Student: An arginine in a loop of this target meets the antibody through both its backbone and its side chain. The target is a bacterial transcriptional regulator of the AsnC family, and the binder is an Fv with a heavy chain (HC) and a light chain (LC), each numbered sequentially.

Target: MLTAIILINVERTRVNEVASELADMPAISEVFSVSGPYDLIAIARVRENEALAQLVTERLLTIDGIAKTQTLLAFKAYSRHDLEAMFSV

Starting design: VH: EVQLVQSGAEVKKPGSSVKVSCKASGGKIIFEAFSWVRQAPGQGLEWMGGIIPIADEINYAQKFQGRVTITADESTSTAYMELSSLRSEDTAVYYCARLMPSTVHGHYGIESWGQGTLVTVSS VL: NFMLTQPHSVSESPGKTVTISCTRSSGSIGSNYIYWYQQRPGSAPTTVIYRNDKLPSGVPDRFSGSIDSSSNSASLTISGLKTEDEADYYCQSYDSSLKVLVFGGGTKLTVL

Predicted complex (target, then binder):
Amino acid sequence: MLTAIILINVERTRVNEVASELADMPAISEVFSVSGPYDLIAIARVRENEALAQLVTERLLTIDGIAKTQTLLAFKAYSRHDLEAMFSV
Amino acid sequence: EVQLVQSGAEVKKPGSSVKVSCKASGGKIIFEAFSWVRQAPGQGLEWMGGIIPIADEINYAQKFQGRVTITADESTSTAYMELSSLRSEDTAVYYCARLMPSTVHGHYGIESWGQGTLVTVSS
Amino acid sequence: NFMLTQPHSVSESPGKTVTISCTRSSGSIGSNYIYWYQQRPGSAPTTVIYRNDKLPSGVPDRFSGSIDSSSNSASLTISGLKTEDEADYYCQSYDSSLKVLVFGGGTKLTVL
């Protein structure tokens, strides 16, 4: 199980549309609208590096309105529970 | 629109196993989430389990834990449900279902249903 | 650990309005989305309401869904009843703690 943090810039007024489409993906556990240099942060959970590559290079490219992305692979979670427990409500 | 086509009806003896297939078209199965739901004659809908292939996440209903195996084959775009140690009570129509995923754990629903596969368990 | 309770059957005349209830036994009805499925005799279910109150493409707008937190229930309302609406109807939610889909027991709608 791999966790990735995907930083996303969206064309102007399409933030909600893109966030909704990301949130509908089984691989995406949470989507945040954030301040700073990016518009959205998505948390992805995938089984292996190839699955992450497919998500980013195939599935995300089908979303109209994404201007750019940056993918950060999480190497280690520092908690009593893994990142899954941290995002469960 | 993703369409789900299931394998044909089967007649099985008690103690045997059945493996029902569900072929998905119109998208890559790795990006989807699936459930299996059964319905005994004259009864309601009963959730059996589900799979999220991209995350290798599989969950089973407690009632079926140890008897059911759910898998996905990405090369053939096909999901499978295998039920072992069959009994007459397992006679039902078995549905595969494509889930409508959620932004937060706990919001899953069914977007589309396969046509169903009748499995009859009799001697 | 919660159950969804539906009336066993309801009936109403063509052209009238019917409401089918779905009551959650513990926890808030608003904690998880409610889905509604229609199953005509001999057919697979089809989704008629998703995420509480939204209609899939192709479902007539005489179908509507709602949530009532005071009664801890969801409702499916069908106005302008037609004989083709005669079917079994199931509500469904998700139990986040068990990671399972929870179905109501189903309601048989008869259009007389």

Tutor: That is target R47. It has backbone hydrogen bonds with HC P53 and I54, lies against HC D56 and forms a salt bridge with HC E74. All structures and outcomes here are computed rather than measured, with each mutation judged by how a structure prediction model rates the interface.

Student: What does P to K at HC position 101 do?

Tutor: The modelled interface improves greatly. In CDR-H3, proline rests against target D24, M25 and P26. Lysine keeps the D24 contact and donates hydrogen bonds to the backbone of M25 and I28. Its flexible chain and terminal amine probably reach carbonyls that proline cannot satisfy. This design becomes the template.

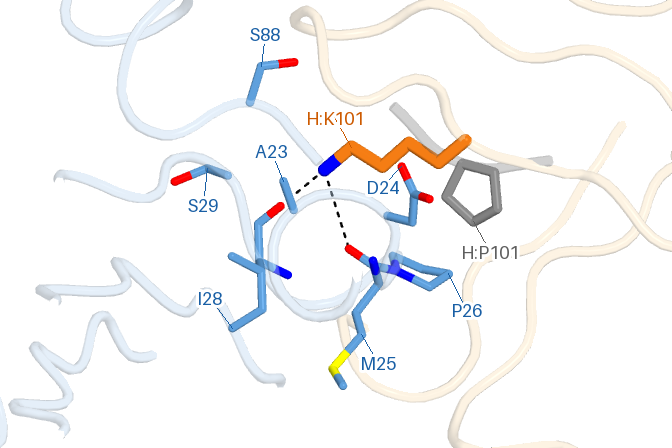
P to K at HC position 101 near target D24, M25, P26 and I28, with the old side chain gray, the new one orange and target residues blue. Each close-up shows one of several predicted models, with close polar atoms joined by dashes; the text counts only contacts that most of the models share.

Student: How about F to Y at HC position 31 with I to E at HC position 54?

Tutor: That is expected to be a far weaker binder. In the template, HC F31 in CDR-H1 lies against target Q54, E58 and R59, while HC I54 in CDR-H2 meets target A27, V46 and L55. The variant cannot be placed reliably. A charge in that nonpolar patch is plausibly costly, but the two effects cannot be separated.

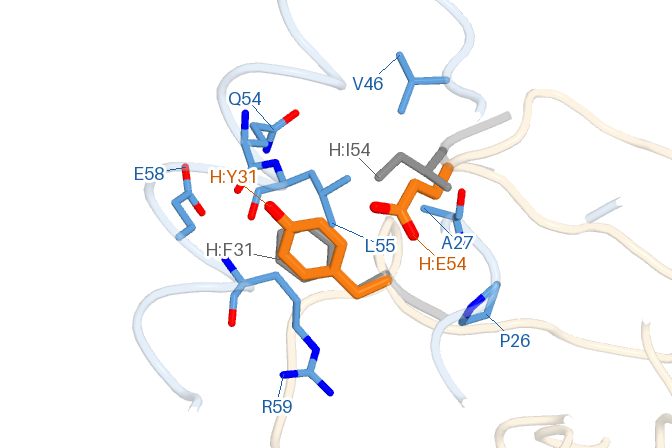
F to Y at HC position 31 and I to E at HC position 54, laid onto the template's pose near target A27, V46, L55 and E58.

Student: And I to L at HC position 54, alone?

Tutor: It is inferior by the score. Leucine keeps isoleucine's contacts, including the backbone bond to target R47, and also reaches A51. Nearby, HC I52 gains target P26 while HC A55 loses target M1. The patch may prefer isoleucine's shape, so I54 stays.

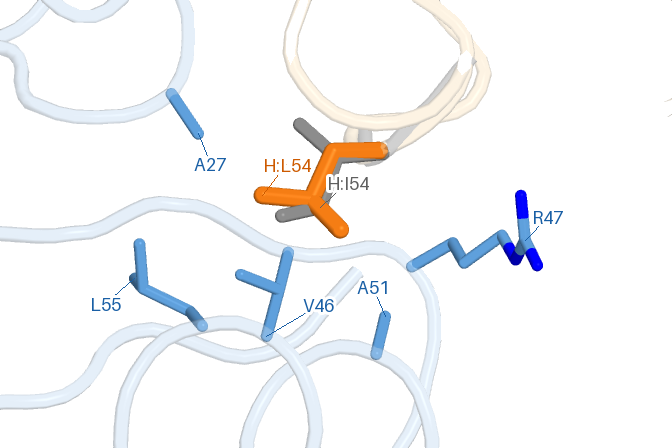
I to L at HC position 54, with target A27, V46, R47, A51 and L55.

Student: What about A to I at HC position 55?

Tutor: The predicted effect is neutral. Either side chain touches target M1 from CDR-H2. HC K101 gains a hydrogen bond to the target A23 backbone, while HC A33 loses target P26. The template keeps alanine.

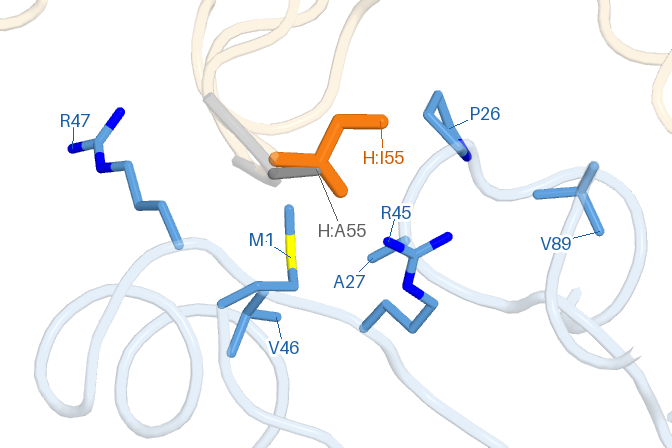
A to I at HC position 55, with target M1, P26, R45 and R47.

Student: What follows from Y to H at HC position 108?

Tutor: It is about level by the score. This CDR-H3 residue trades contact with target V89 for a hydrogen bond to S88, and the binder shifts. New contacts form with target F87 and V89, while others with M1, P26 and L55 disappear. Gains and losses may cancel, and the mutation is not kept.

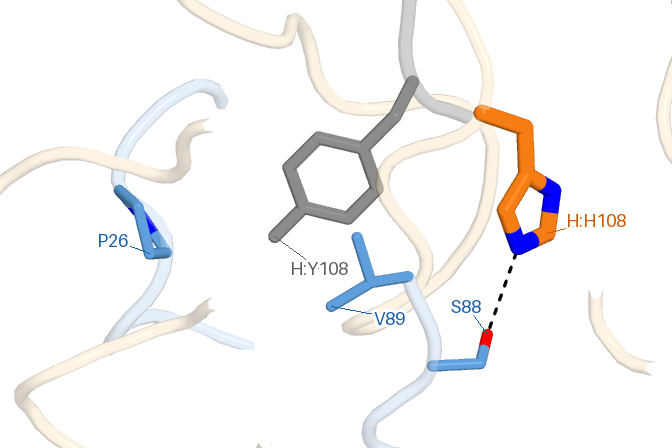
Y to H at HC position 108, with target P26, S88 and V89.

Student: In the same loop, what about H to G at HC position 105?

Tutor: Predicted binding is essentially unchanged. Neither residue holds a persistent contact with the target, so the ring appears to contribute little. The template stands.

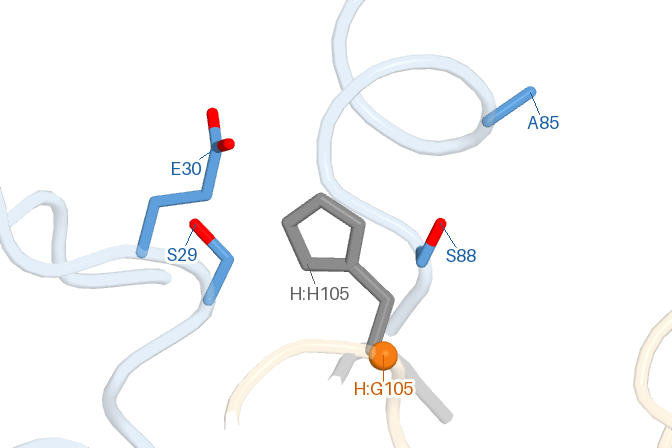
H to G at HC position 105, with target S29, E30, A85 and S88.

Student: How does F to W at HC position 31 fare?

Tutor: It is predicted to impair binding. Tryptophan retains target Q54, E58 and R59 and adds L55, so lost contacts are not the explanation. Perhaps the larger ring fits less comfortably against this helical surface. Phenylalanine stays.

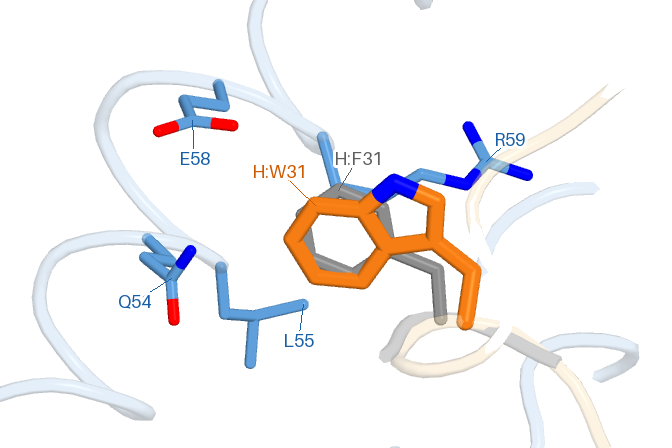
F to W at HC position 31, with target Q54, L55, E58 and R59.

Student: And T to S at HC position 103?

Tutor: The predicted effect is positive. Threonine in CDR-H3 presses on target A23 and makes a backbone hydrogen bond to D24, whereas serine only grazes them. HC K101 gains a bond to the target A23 backbone, although HC A55 loosens from target M1. Removing the methyl group may let the loop settle more favorably. Serine enters the template.

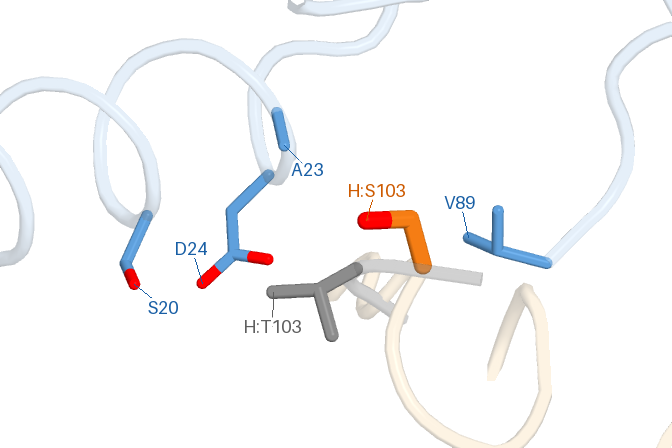
T to S at HC position 103, with target S20, A23 and D24.

Student: On this template, what does A to I at HC position 55 do?

Tutor: The modelled interface is again about as good. Alanine only skims target M1, R45, V46 and R47. Isoleucine makes firmer contact with M1, and HC K28 settles against target E58, without evident benefit. Alanine remains.

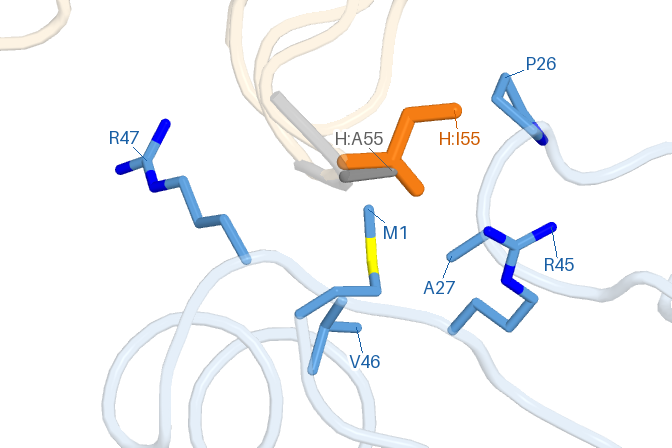
A to I at HC position 55, with target M1, R45, V46 and R47.

Student: What about S to V at HC position 103?

Tutor: The modelled interface deteriorates. Valine touches more than serine does, lying against target S20 and A23 and restoring the backbone bond to D24. Like threonine, however, it branches close to the backbone, which may crowd or constrain the loop. The template keeps serine.

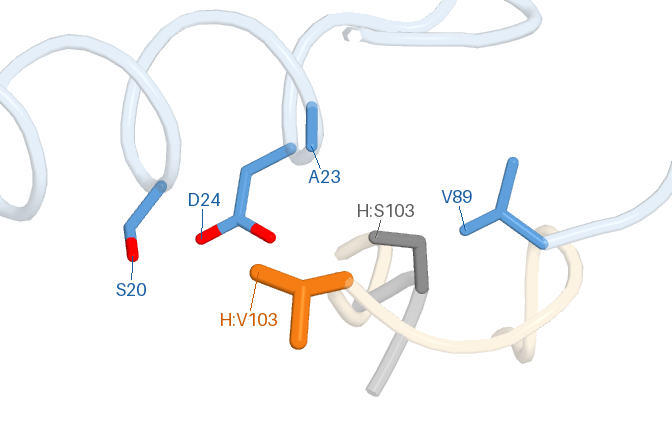
S to V at HC position 103, with target S20, A23 and D24.

Student: Suppose F to D at HC position 31 comes with K to R at HC position 101?

Tutor: That design is far inferior by the score and is set aside. It has no dependable pose from which to read contacts. Aspartate would replace a ring with a negative charge near target E58, and arginine's broad tip might not fit where lysine bonds to target A23, M25 and I28. Either or both could be responsible.

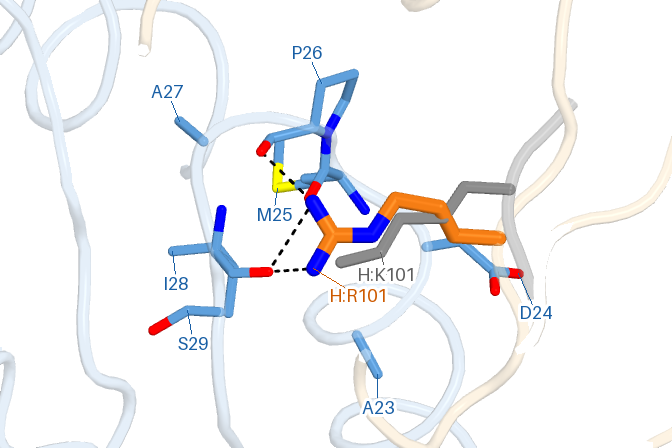
K to R at HC position 101, with target A23, D24, M25 and I28.

Student: What does K to Q at LC position 54 do?

Tutor: Expected binding stays about the same. This CDR-L2 position has no lasting target contact with either residue, which probably explains why its charge matters little. The template is unchanged.

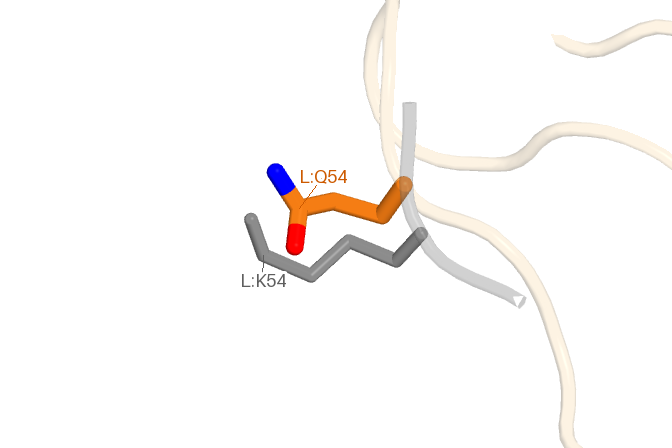
K to Q at LC position 54, with no target residue close enough to be drawn.

Student: How about S to K at HC position 102 with K to D at LC position 99?

Tutor: The predicted effect is negative. HC S102 only brushes target D24, and lysine forms a salt bridge there. But LC R51 loses its own bridge to D24, and HC K101 loses its bond to target A23, so the new lysine may displace useful partners. LC position 99, in CDR-L3, has no stable target contact either way, though an indirect effect is possible. Neither mutation is kept.

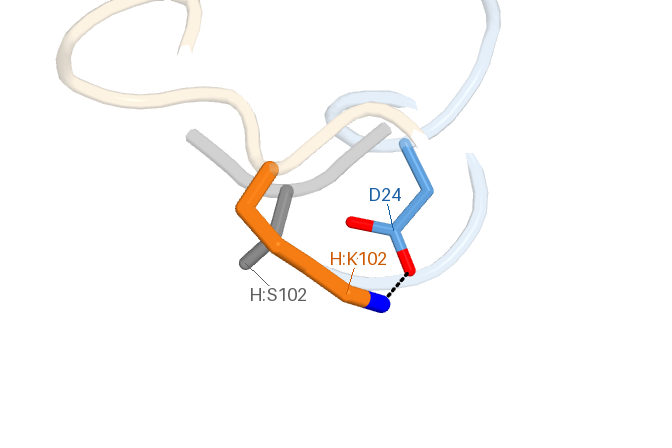
S to K at HC position 102, with target D24.

Student: And D to Y at HC position 56 with R to N at LC position 51?

Tutor: This is expected to be a weaker binder. Tyrosine lies against target R47 as aspartate does, but framework residue HC E74 loses its salt bridge to that arginine. Asparagine in CDR-L2 also gives up the bridge to target D24. HC I30 gains target Q54, apparently too little to offset the lost charge pairs. Neither mutation can be singled out, and the template stands.

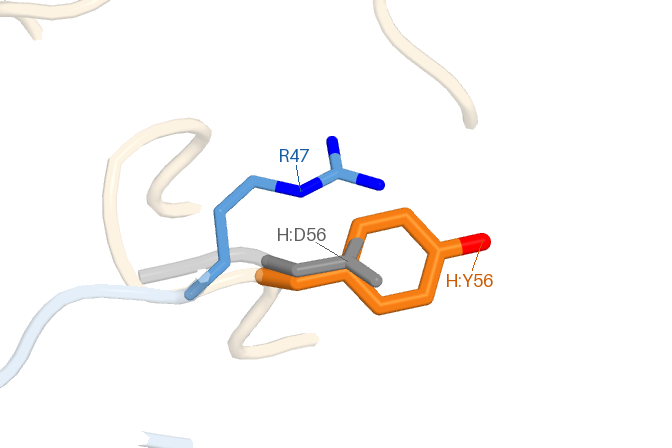
D to Y at HC position 56, with target R47.

Student: What about F to M at HC position 31 with K to T at HC position 101?

Tutor: The pair is predicted to impair binding severely and is dropped. No trustworthy arrangement of the complex emerges. Threonine looks too short to reproduce lysine's hydrogen bonds, and methionine lacks the flat ring that covers target Q54, L55, E58 and R59, but their shares of the loss are unknown.

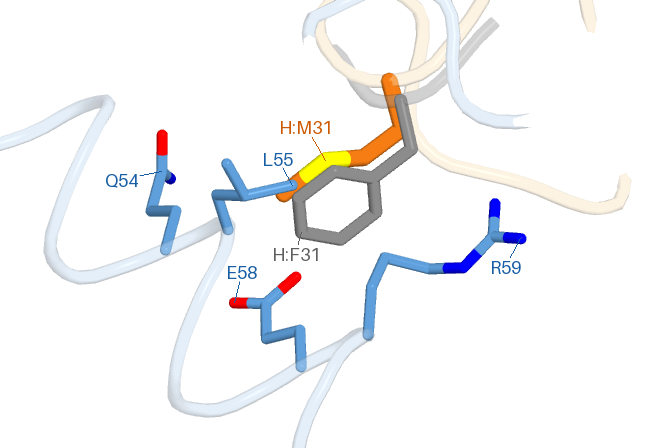
F to M at HC position 31, with target Q54, L55, E58 and R59.

Student: How about A to I at HC position 55 with S to G at HC position 103?

Tutor: That design is superior by the score, and both mutations are kept. Glycine makes a backbone hydrogen bond to target D24, which serine only grazes. Isoleucine sits loosely by target M1, P26, A27, R45 and R47. HC K28 adds close contact with target E58, and HC I30 with target R47 and Q54. Since isoleucine alone is neutral, glycine's small size or flexibility may matter, but no design isolates it, and the two could act together.

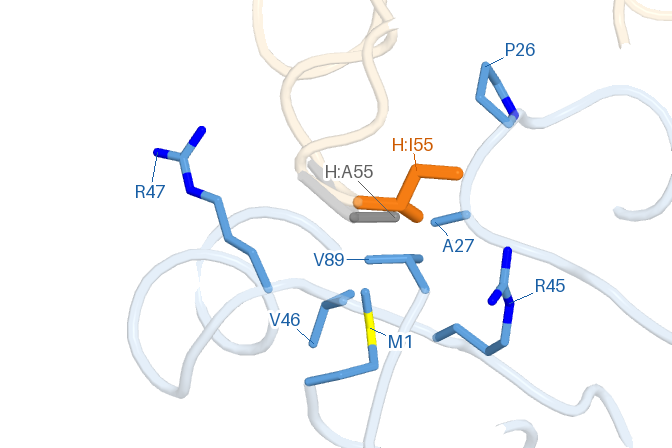
A to I at HC position 55, with target M1, P26, A27, R45 and R47.

Student: Which design comes out best overall?

Tutor: That one, which is expected to be a far stronger binder than the start. Its net mutations, all in the HC, are A to I at position 55, P to K at position 101 and T to G at position 103.

Final design: VH: EVQLVQSGAEVKKPGSSVKVSCKASGGKIIFEAFSWVRQAPGQGLEWMGGIIPIIDEINYAQKFQGRVTITADESTSTAYMELSSLRSEDTAVYYCARLMKSGVHGHYGIESWGQGTLVTVSS VL: NFMLTQPHSVSESPGKTVTISCTRSSGSIGSNYIYWYQQRPGSAPTTVIYRNDKLPSGVPDRFSGSIDSSSNSASLTISGLKTEDEADYYCQSYDSSLKVLVFGGGTKLTVL

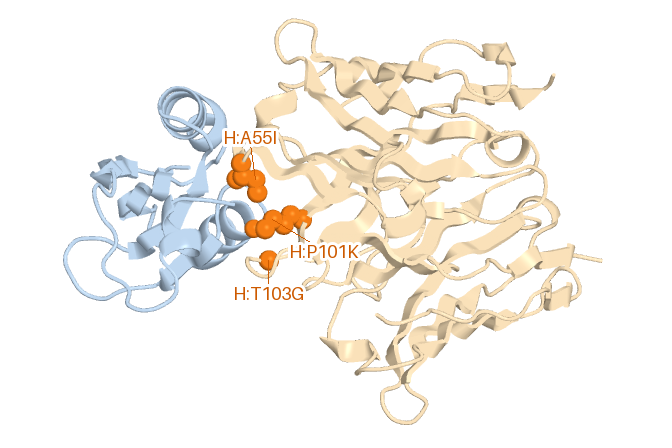
The whole final complex, with the target pale blue, the binder pale orange and the side chains that differ from the start as orange spheres.

Student: So what does this target want from a binder?

Tutor: The predictions favor lysine at HC position 101, donating hydrogen bonds to the backbone of target A23, M25 and I28, with a small, unbranched residue at HC position 103. They favor closely fitted nonpolar side chains: phenylalanine at HC position 31 against target Q54, L55, E58 and R59, and isoleucine at HC position 54 against target A27, V46 and L55, with its backbone bonded to R47. The best model also retains salt bridges from HC K28 to target E58, HC E74 to target R47 and LC R51 to target D24.

They disfavor tryptophan at HC position 31, leucine at HC position 54, and valine or threonine at HC position 103. Less certainly, because those mutations come in pairs, they argue against acidic residues at HC positions 31 and 54 and against disturbing the existing salt bridges. On this surface, a side chain that touches more of the target does not necessarily improve predicted binding, and its shape appears to count for more.